# Changing a minibinder against a cyanobacterial acetyltransferase

The target was ribosomal-protein-alanine N-acetyltransferase from Cyanophyceae.

Target sequence: MEPSALELRPLAIKDLDSIVQLDQCCLGGFWSRQSYEQELNRPQHTVLVVATLDQVWGCGVSWGIGDELHIVLLMVHPQCRRQGFGGLLLCRLLQLAHQRGDRQWATLEVRASNQSALRLYQQFEFEVVGRRPRYYEHPEEDALILWRNHLNTPAVGVILESQRQAWQNRVSSHGWVLVDLS

Starting binder: MKREFRVRIRYTVISYEGGEPVPREKTEDQELWVTPEELASFIARRLRGLPYRARQEGNDIYIEVEVR

Computed backbone of the complex, before any changes:
Amino acid sequence: MEPSALELRPLAIKDLDSIVQLDQCCLGGFWSRQSYEQELNRPQHTVLVVATLDQVWGCGVSWGIGDELHIVLLMVHPQCRRQGFGGLLLCRLLQLAHQRGDRQWATLEVRASNQSALRLYQQFEFEVVGRRPRYYEHPEEDALILWRNHLNTPAVGVILESQRQAWQNRVSSHGWVLVDLS
Amino acid sequence: MKREFRVRIRYTVISYEGGEPVPREKTEDQELWVTPEELASFIARRLRGLPYRARQEGNDIYIEVEVR
């Protein structure tokens, strides 16, 4: 028996060592272990992971403030790229904010050169609305500012569920048995 | 109508060093391609009720915020 079980779920304390390793691999050490641990204690913050028993393979973080959901980071292990993990994580973060009912906006920043991420965000109806010059370092680079409005309308709930099913199917098509515990 | 706005937000945090007030500044610059209504929404969301002073020179917006 060799099915590859993959859980989509909130971050748990047991994941902290693995998520720090993922952060090092994807972002060069953007957040510390303490930073991820603090997120567990913030009710307006959400940290979702896609994980096997021993390893976190992807992570999405959002912060809810007022009527806005800010997508703080979205990272997928390089060995698991292009298998749908990013889209699944993003879709679920948006669904959870929609289900709360009080988030009208989703917002984020992304490196101007990151075309893969830009294509993903545009599939979720984010639009580029501006830029912050020299926002990122190592290397220095502009950020693009992306917004998505109307997150709290009933029509968006139907769209996100359809997208969720499509992204789940993509993940499963790569041999994963997805268990959604989010 | 979408227009290009240049928005500079300057945050001043007063700290006390040896009993003296010392202002420390952080500047945030962004170029936005938005309607005036969306710009107002951005400012409201970004500042979240902090008191501020603003001035506008055409499409250039300068915002001063004192953070305690």

None of these binders was made or assayed, so every structure and binding effect described here is a prediction.

## Asp29→Met

The first trial changed Asp29, in the binder's second strand, which only grazed the target's Arg131, Arg132 and Pro133. Predicted binding was weaker than for the parent, the best design so far and here the starting one. Methionine made no firmer contact. Losing a negative charge near the target's arginines may have been the cost.

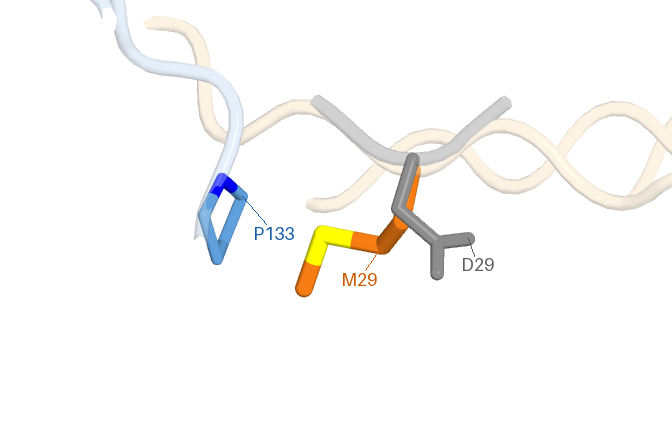
Asp29→Met beside the target's Pro133, with the old side chain in gray, the new one in orange and the target in blue. Here and below, any dashes link polar atoms that lie close in one sampled model; the text goes by what most predictions agree on, which may be fewer bonds.

## Leu32→Tyr + Glu38→Asp + Arg46→His

In the binder's second strand, Leu32 brushed the target's Val129, Gly130 and Ile145. On its helix, Glu38 lightly touched the target's Trp147, and Arg46 lay near the similarly charged Arg132. The variant scored far below the parent and could not be placed reliably on the target. Tyrosine may have been too bulky, but no single change could be blamed.

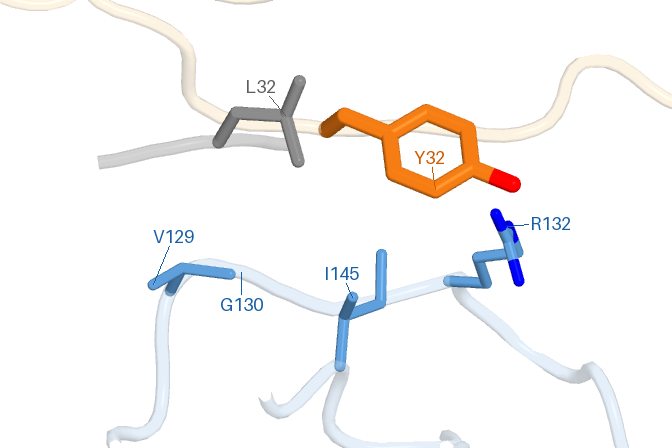
Leu32→Tyr, laid onto the parent's pose, near the target's Val129, Gly130, Arg132 and Ile145.

## Arg45→Ile

Arg45, on the binder's helix, lay against the target's Trp105 and Glu68 and formed a salt bridge with the latter. Isoleucine was strongly disfavored by the calculation, and no dependable binding pose emerged. Arginine can rest its long chain on an aromatic ring while its charged tip reaches an acid, a combination that a short, branched hydrocarbon probably could not replace.

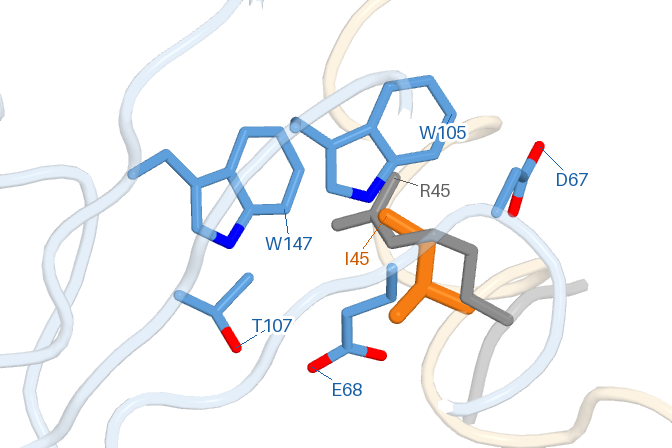
Arg45→Ile among the target's Asp67, Glu68, Trp105, Thr107 and Trp147.

## Arg45→Ser

This trial put serine in place of the same arginine, the partner of the target's Glu68 and Trp105. The result was a poorer predicted binder, though the drop was smaller than with isoleucine.

Ser45 still touched Trp105 but could not form the salt bridge. The binder's Arg48 also lost its hold on the target's Ile65 and Glu68, settling against Gly66, while the binder's Glu28 gained a salt bridge to Arg132. Both replacements suggested that position 45 needed arginine's reach and charge.

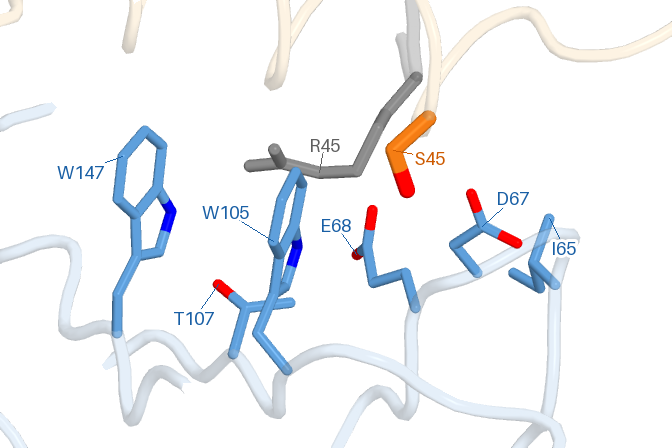
Arg45→Ser with the target's Ile65, Asp67, Glu68, Trp105, Thr107 and Trp147.

## Leu32→Ala + Phe42→Ser + Arg48→Met

The binder's Leu32 made only glancing contacts, while Phe42, on the helix, rested against the target's Trp147. Arg48 lay against the target's Ile65, hydrogen-bonded to its backbone and paired with Glu68. Predicted binding was much weaker, with no trustworthy model of the complex. Removing the ring beside Trp147 was a plausible cause, although the other changes may have contributed.

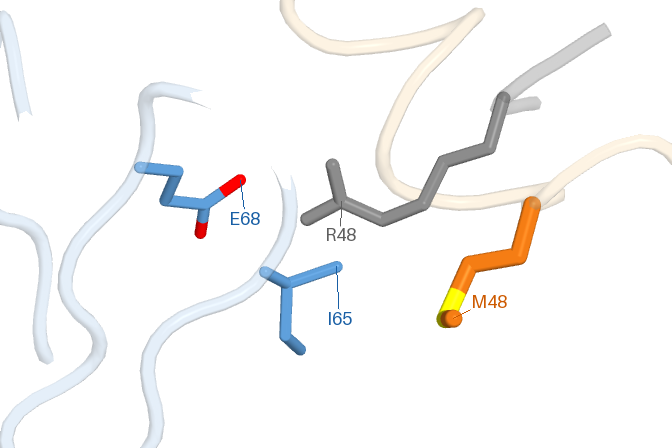
Arg48→Met beside the target's Ile65 and Glu68.

## Gln30→Phe + Arg68→Gln

Gln30, in the binder's second strand, hydrogen-bonded to the target's Arg132. The binder's Arg68, at the end of its third strand, had no lasting target contact. The pair was computed to be favorable, and this variant became the parent.

Phe30 lay against Arg132, while Gln68 stayed clear of the target. Nearby, the binder's Glu28 gained a salt bridge with Arg132, and its Glu31 reached Pro133. An aromatic face suits arginine's flat, charged end, so Phe30 was the likelier contributor, though this trial did not separate the changes.

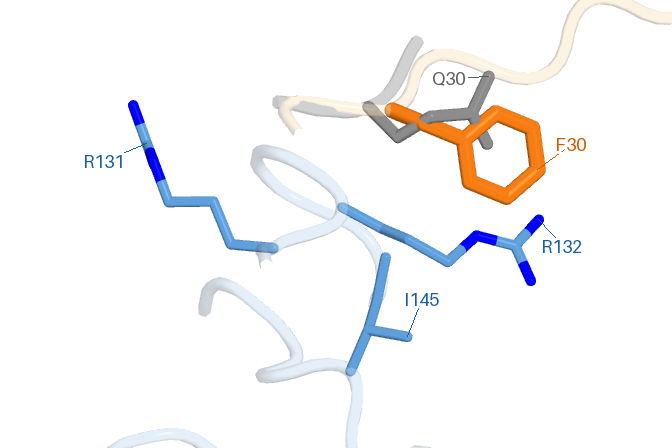
Gln30→Phe near the target's Arg131, Arg132 and Ile145.

## Phe30→Leu + Arg53→His

The binder's Phe30 rested on the target's Arg132, whereas Arg53, on the helix, had no steady partner. Together these changes scored below the parent. Leu30 touched both Arg132 and Ile145, and His53 remained free. The binder's Val34 gained contact with the target's Val129, but its Glu31 lost Pro133. Leucine may have been an inadequate substitute for the ring.

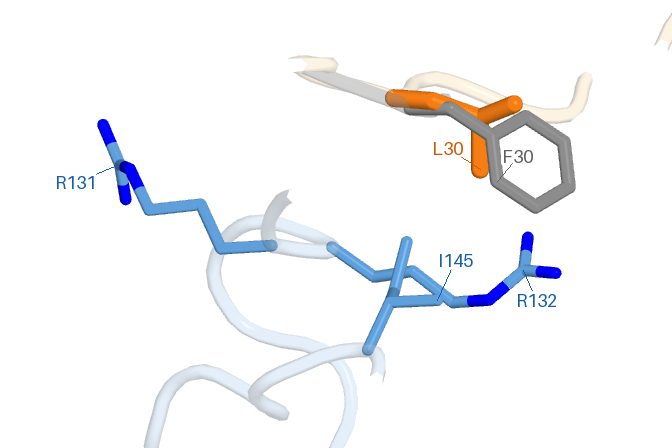
Phe30→Leu next to the target's Arg131, Arg132 and Ile145.

## Gly49→Arg + Arg53→His + Gln56→Glu

All three positions lay on the binder's helix, and none made a persistent target contact. With these changes predicted binding was stronger, and they were carried forward.

Arg49 formed a salt bridge with the target's Glu68, hydrogen-bonded to His70 and lay against His70 and Ile65. His53 and Glu56 had no steady partners. Elsewhere, the binder's Glu38 settled against Trp147, and its Ser41 hydrogen-bonded to Trp105. The gain probably came from arginine reaching a patch that glycine, with no side chain, had left unused, though it was not tried alone.

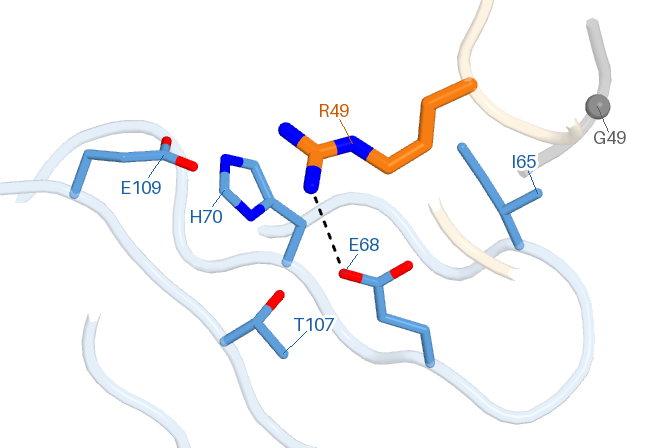
Gly49→Arg, with the old binder laid onto the new pose, near the target's Ile65, Glu68, His70, Thr107 and Glu109.

## Arg49→Gly + Pro51→Thr + Gln68→Arg

The binder's Arg49 engaged the target's Ile65, Glu68 and His70, while its Pro51 and Gln68 had no regular partners. The calculation disfavored this combination. None of the new residues held a target contact, and the binder's Glu38 and Ser41 lost their links to the target's tryptophans. Removal of Arg49 offered the most direct explanation.

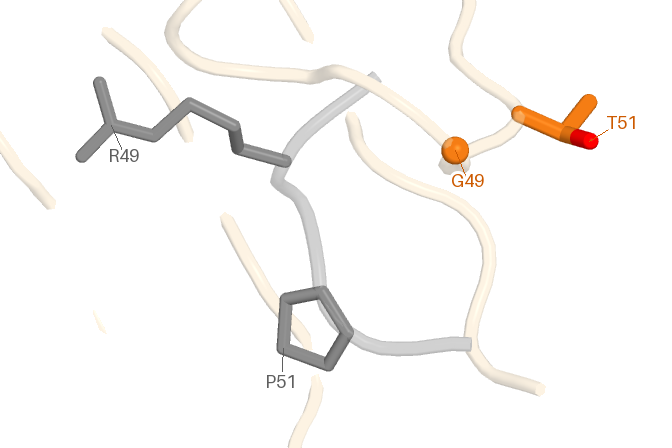
Arg49→Gly and Pro51→Thr, with the old binder laid onto the new pose and no target residue near enough to draw.

## Phe30→Arg + Phe42→Met + Arg46→Lys

The binder's Phe30 and Phe42 lay against the target's Arg132 and Trp147, respectively, and its Arg46 sat close to Arg132. This variant was a far poorer predicted binder, and its placement was uncertain. Arg30 would have brought more positive charge toward Arg132, and Met42 would have removed an aromatic contact. Either could have hurt, and the effect of Lys46 remained unknown.

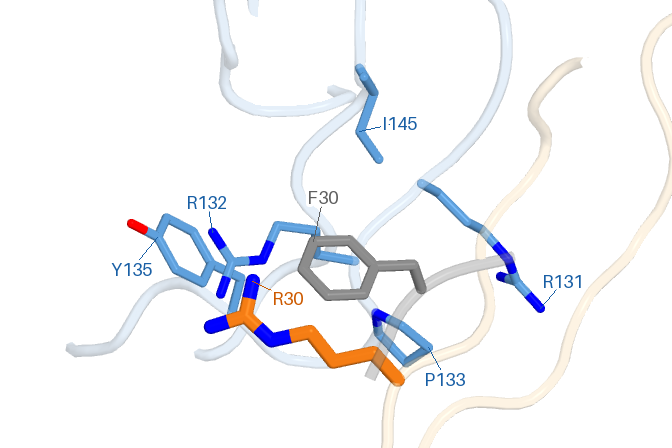
Phe30→Arg, laid onto the parent's pose, near the target's Arg131, Arg132, Pro133, Tyr135 and Ile145.

## Phe30→Leu

Here the binder's ring against the target's Arg132 was replaced with no accompanying change. The variant scored far below the parent.

Leu30 again touched Arg132 and Ile145, but the binder lost contacts between its Glu31 and the target's Pro133, its Ser41 and Trp105, and its Arg49 and the ring of His70. This isolated the value of phenylalanine over leucine. Hydrophobic contact alone seemed insufficient, perhaps because a flat ring both suited Arg132 and helped seat the rest of the binder.

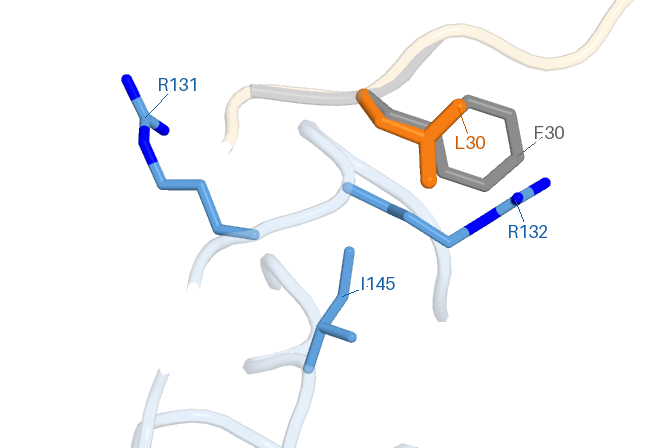
Phe30→Leu alone, beside the target's Arg131, Arg132 and Ile145.

## Arg49→Gly + Gln68→Arg

This trial reverted the binder's Arg49, which touched the target's Ile65, Glu68 and His70, together with the binder's unengaged Gln68. The pair was computed to be unfavorable.

Gly49 offered no contact, and the binder's Ser41 lost its hydrogen bond to Trp105. The binder's Arg48 switched its salt bridge from the target's Asp67 to Glu68, apparently without making up the loss. Since the binder's position 68 stayed off the interface, the result again pointed to Arg49.

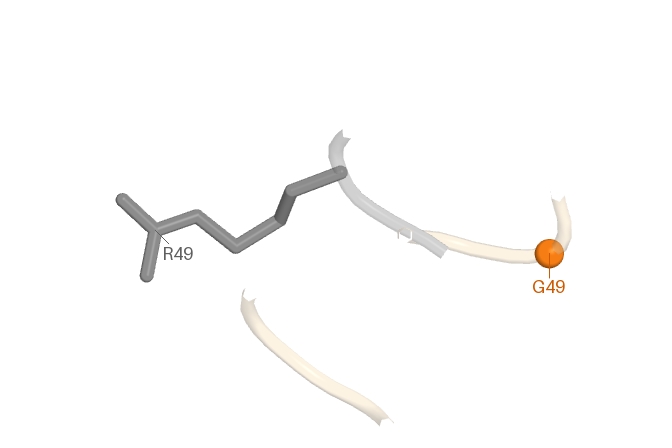
Arg49→Gly, with the old binder laid onto the new pose and no target residue within drawing range.

## Val34→Trp

Val34, in the binder's second strand, nestled against the target's Val129 and Trp147. Tryptophan made predicted binding much weaker, and the calculation found no reliable pose. The large ring probably did not fit the space that valine filled, and may have disturbed the adjacent backbone pairing between the binder's Trp33 and the target's Val129.

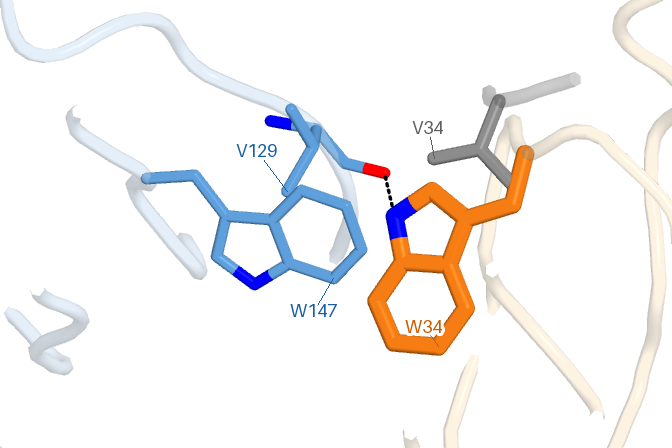
Val34→Trp against the target's Val129 and Trp147.

## Phe30→Leu + Arg46→Lys + Ile63→Phe

The binder's Phe30 contacted the target's Arg132, and its Arg46 lay near that same positive charge. Its Ile63, in the third strand, had no steady target contact. The combination was disfavored by the calculation.

Leu30 touched Arg132 and Ile145, Lys46 kept the like-charge pairing, and Phe63 stayed off the target. The binder's Tyr52, His53 and Glu56 gained contacts with the target's Ile65, Trp63 and Arg42, while its Glu31, Glu38 and Arg49 each gave up some contact. The decline was consistent with the other leucine variants at position 30.

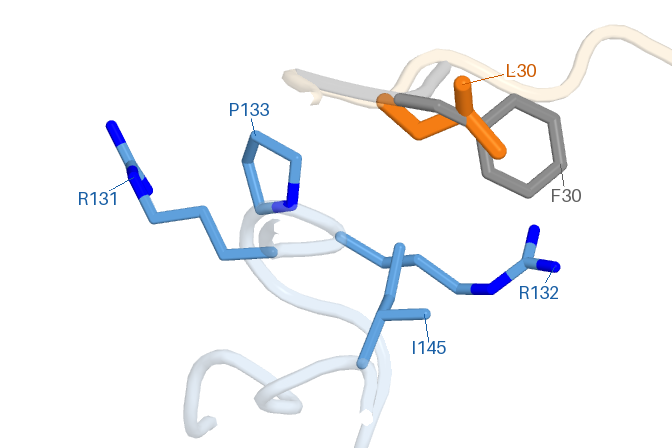
Phe30→Leu with the target's Arg131, Arg132, Pro133 and Ile145.

## Pro51→Ala

Pro51 sat within the binder's helix and made no sustained target contact. Alanine gave a better predicted binder, which became the parent.

Ala51 did not engage the target either, but its neighbors did. The binder's Tyr52 hydrogen-bonded to the target's His45 and lay against Ile65, and its His53 met Trp63, although Ser41 lost its bond to Trp105. Proline lacks the backbone hydrogen that a helix uses for bonding, so alanine probably let this stretch adopt a shape better matched to the target.

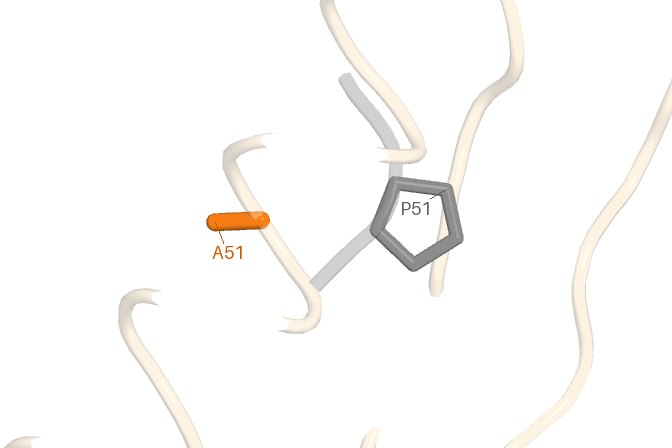
Pro51→Ala, with the old binder laid onto the new pose and no target residue close enough to show.

## Arg48→Ile

The binder's Arg48 lay against the target's Ile65 and formed a salt bridge with Asp67. Isoleucine left predicted binding essentially unchanged, and the parent was kept. Ile48 only skimmed Ile65, the binder's Arg45 lost contact with Trp147, and its Arg49 lost Ile65. The contacts did not explain this tolerance, but the salt bridge to Asp67 appeared dispensable.

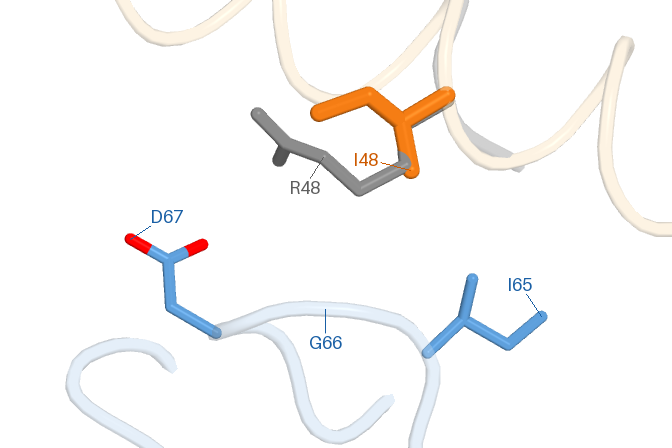
Arg48→Ile beside the target's Ile65, Gly66 and Asp67.

## Asp29→Thr + Ser41→Met + Arg49→Asn

The binder's Asp29 grazed the target's Arg131 to Pro133, and its Ser41 just reached Trp105. Its Arg49 engaged Ile65, Glu68 and His70. The variant scored below the parent.

Thr29 and Met41 made closer contact with Pro133 and Trp105, respectively. Asn49 touched Ile65 and hydrogen-bonded to Glu68, but offered no salt bridge and missed His70. The binder's Arg45 also left Glu68 for Asp67 and lost Trp147. Weaker charge pairing at Glu68 may have outweighed the added packing, though the changes were not separated.

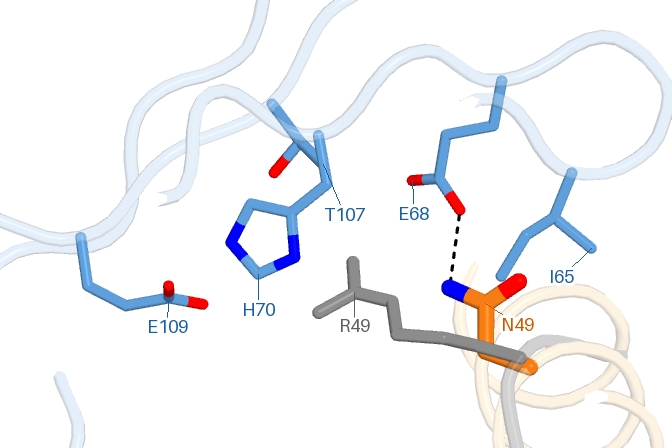
Arg49→Asn near the target's Ile65, Glu68, His70, Thr107 and Glu109.

## The resulting design and what the predictions favored

The best design carried Gln30→Phe + Gly49→Arg + Pro51→Ala + Arg53→His + Gln56→Glu + Arg68→Gln. Its predicted binding was much stronger than that of the starting binder, and its interface was modelled with confidence.

Final binder: MKREFRVRIRYTVISYEGGEPVPREKTEDFELWVTPEELASFIARRLRRLAYHAREEGNDIYIEVEVQ

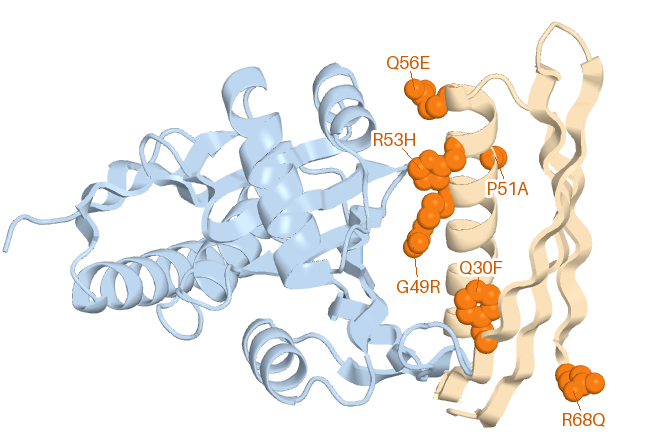
The final complex, with the target in pale blue, the binder in pale orange and side chains that differ from the start as orange spheres.

Along the binder's second strand, the predictions favored an aromatic ring at position 30 against the target's Arg132 and a compact valine at 34 against Val129 and Trp147. These flanked backbone hydrogen bonds from the binder's Glu31 and Trp33 to the target's Arg131 and Val129. The acidic Glu28 and Glu31 complemented the target's arginines.

On the helix, the predictions favored long, positive side chains at 45 and 49, both paired with the target's Glu68. Arg45 also covered Trp105 and Trp147, while Arg49 reached Ile65 and His70. Phe42 against Trp147 appeared worth keeping, though it was never changed alone. Alanine was preferred to proline at 51, and the best model had the binder's Tyr52, His53 and Glu56 meeting the target's His45, Trp63 and Arg42. Position 48 tolerated isoleucine.

The calculations argued against leucine at binder position 30, great bulk at 34, methionine in place of Asp29, and shorter, uncharged residues at 45 or, less conclusively, at 49.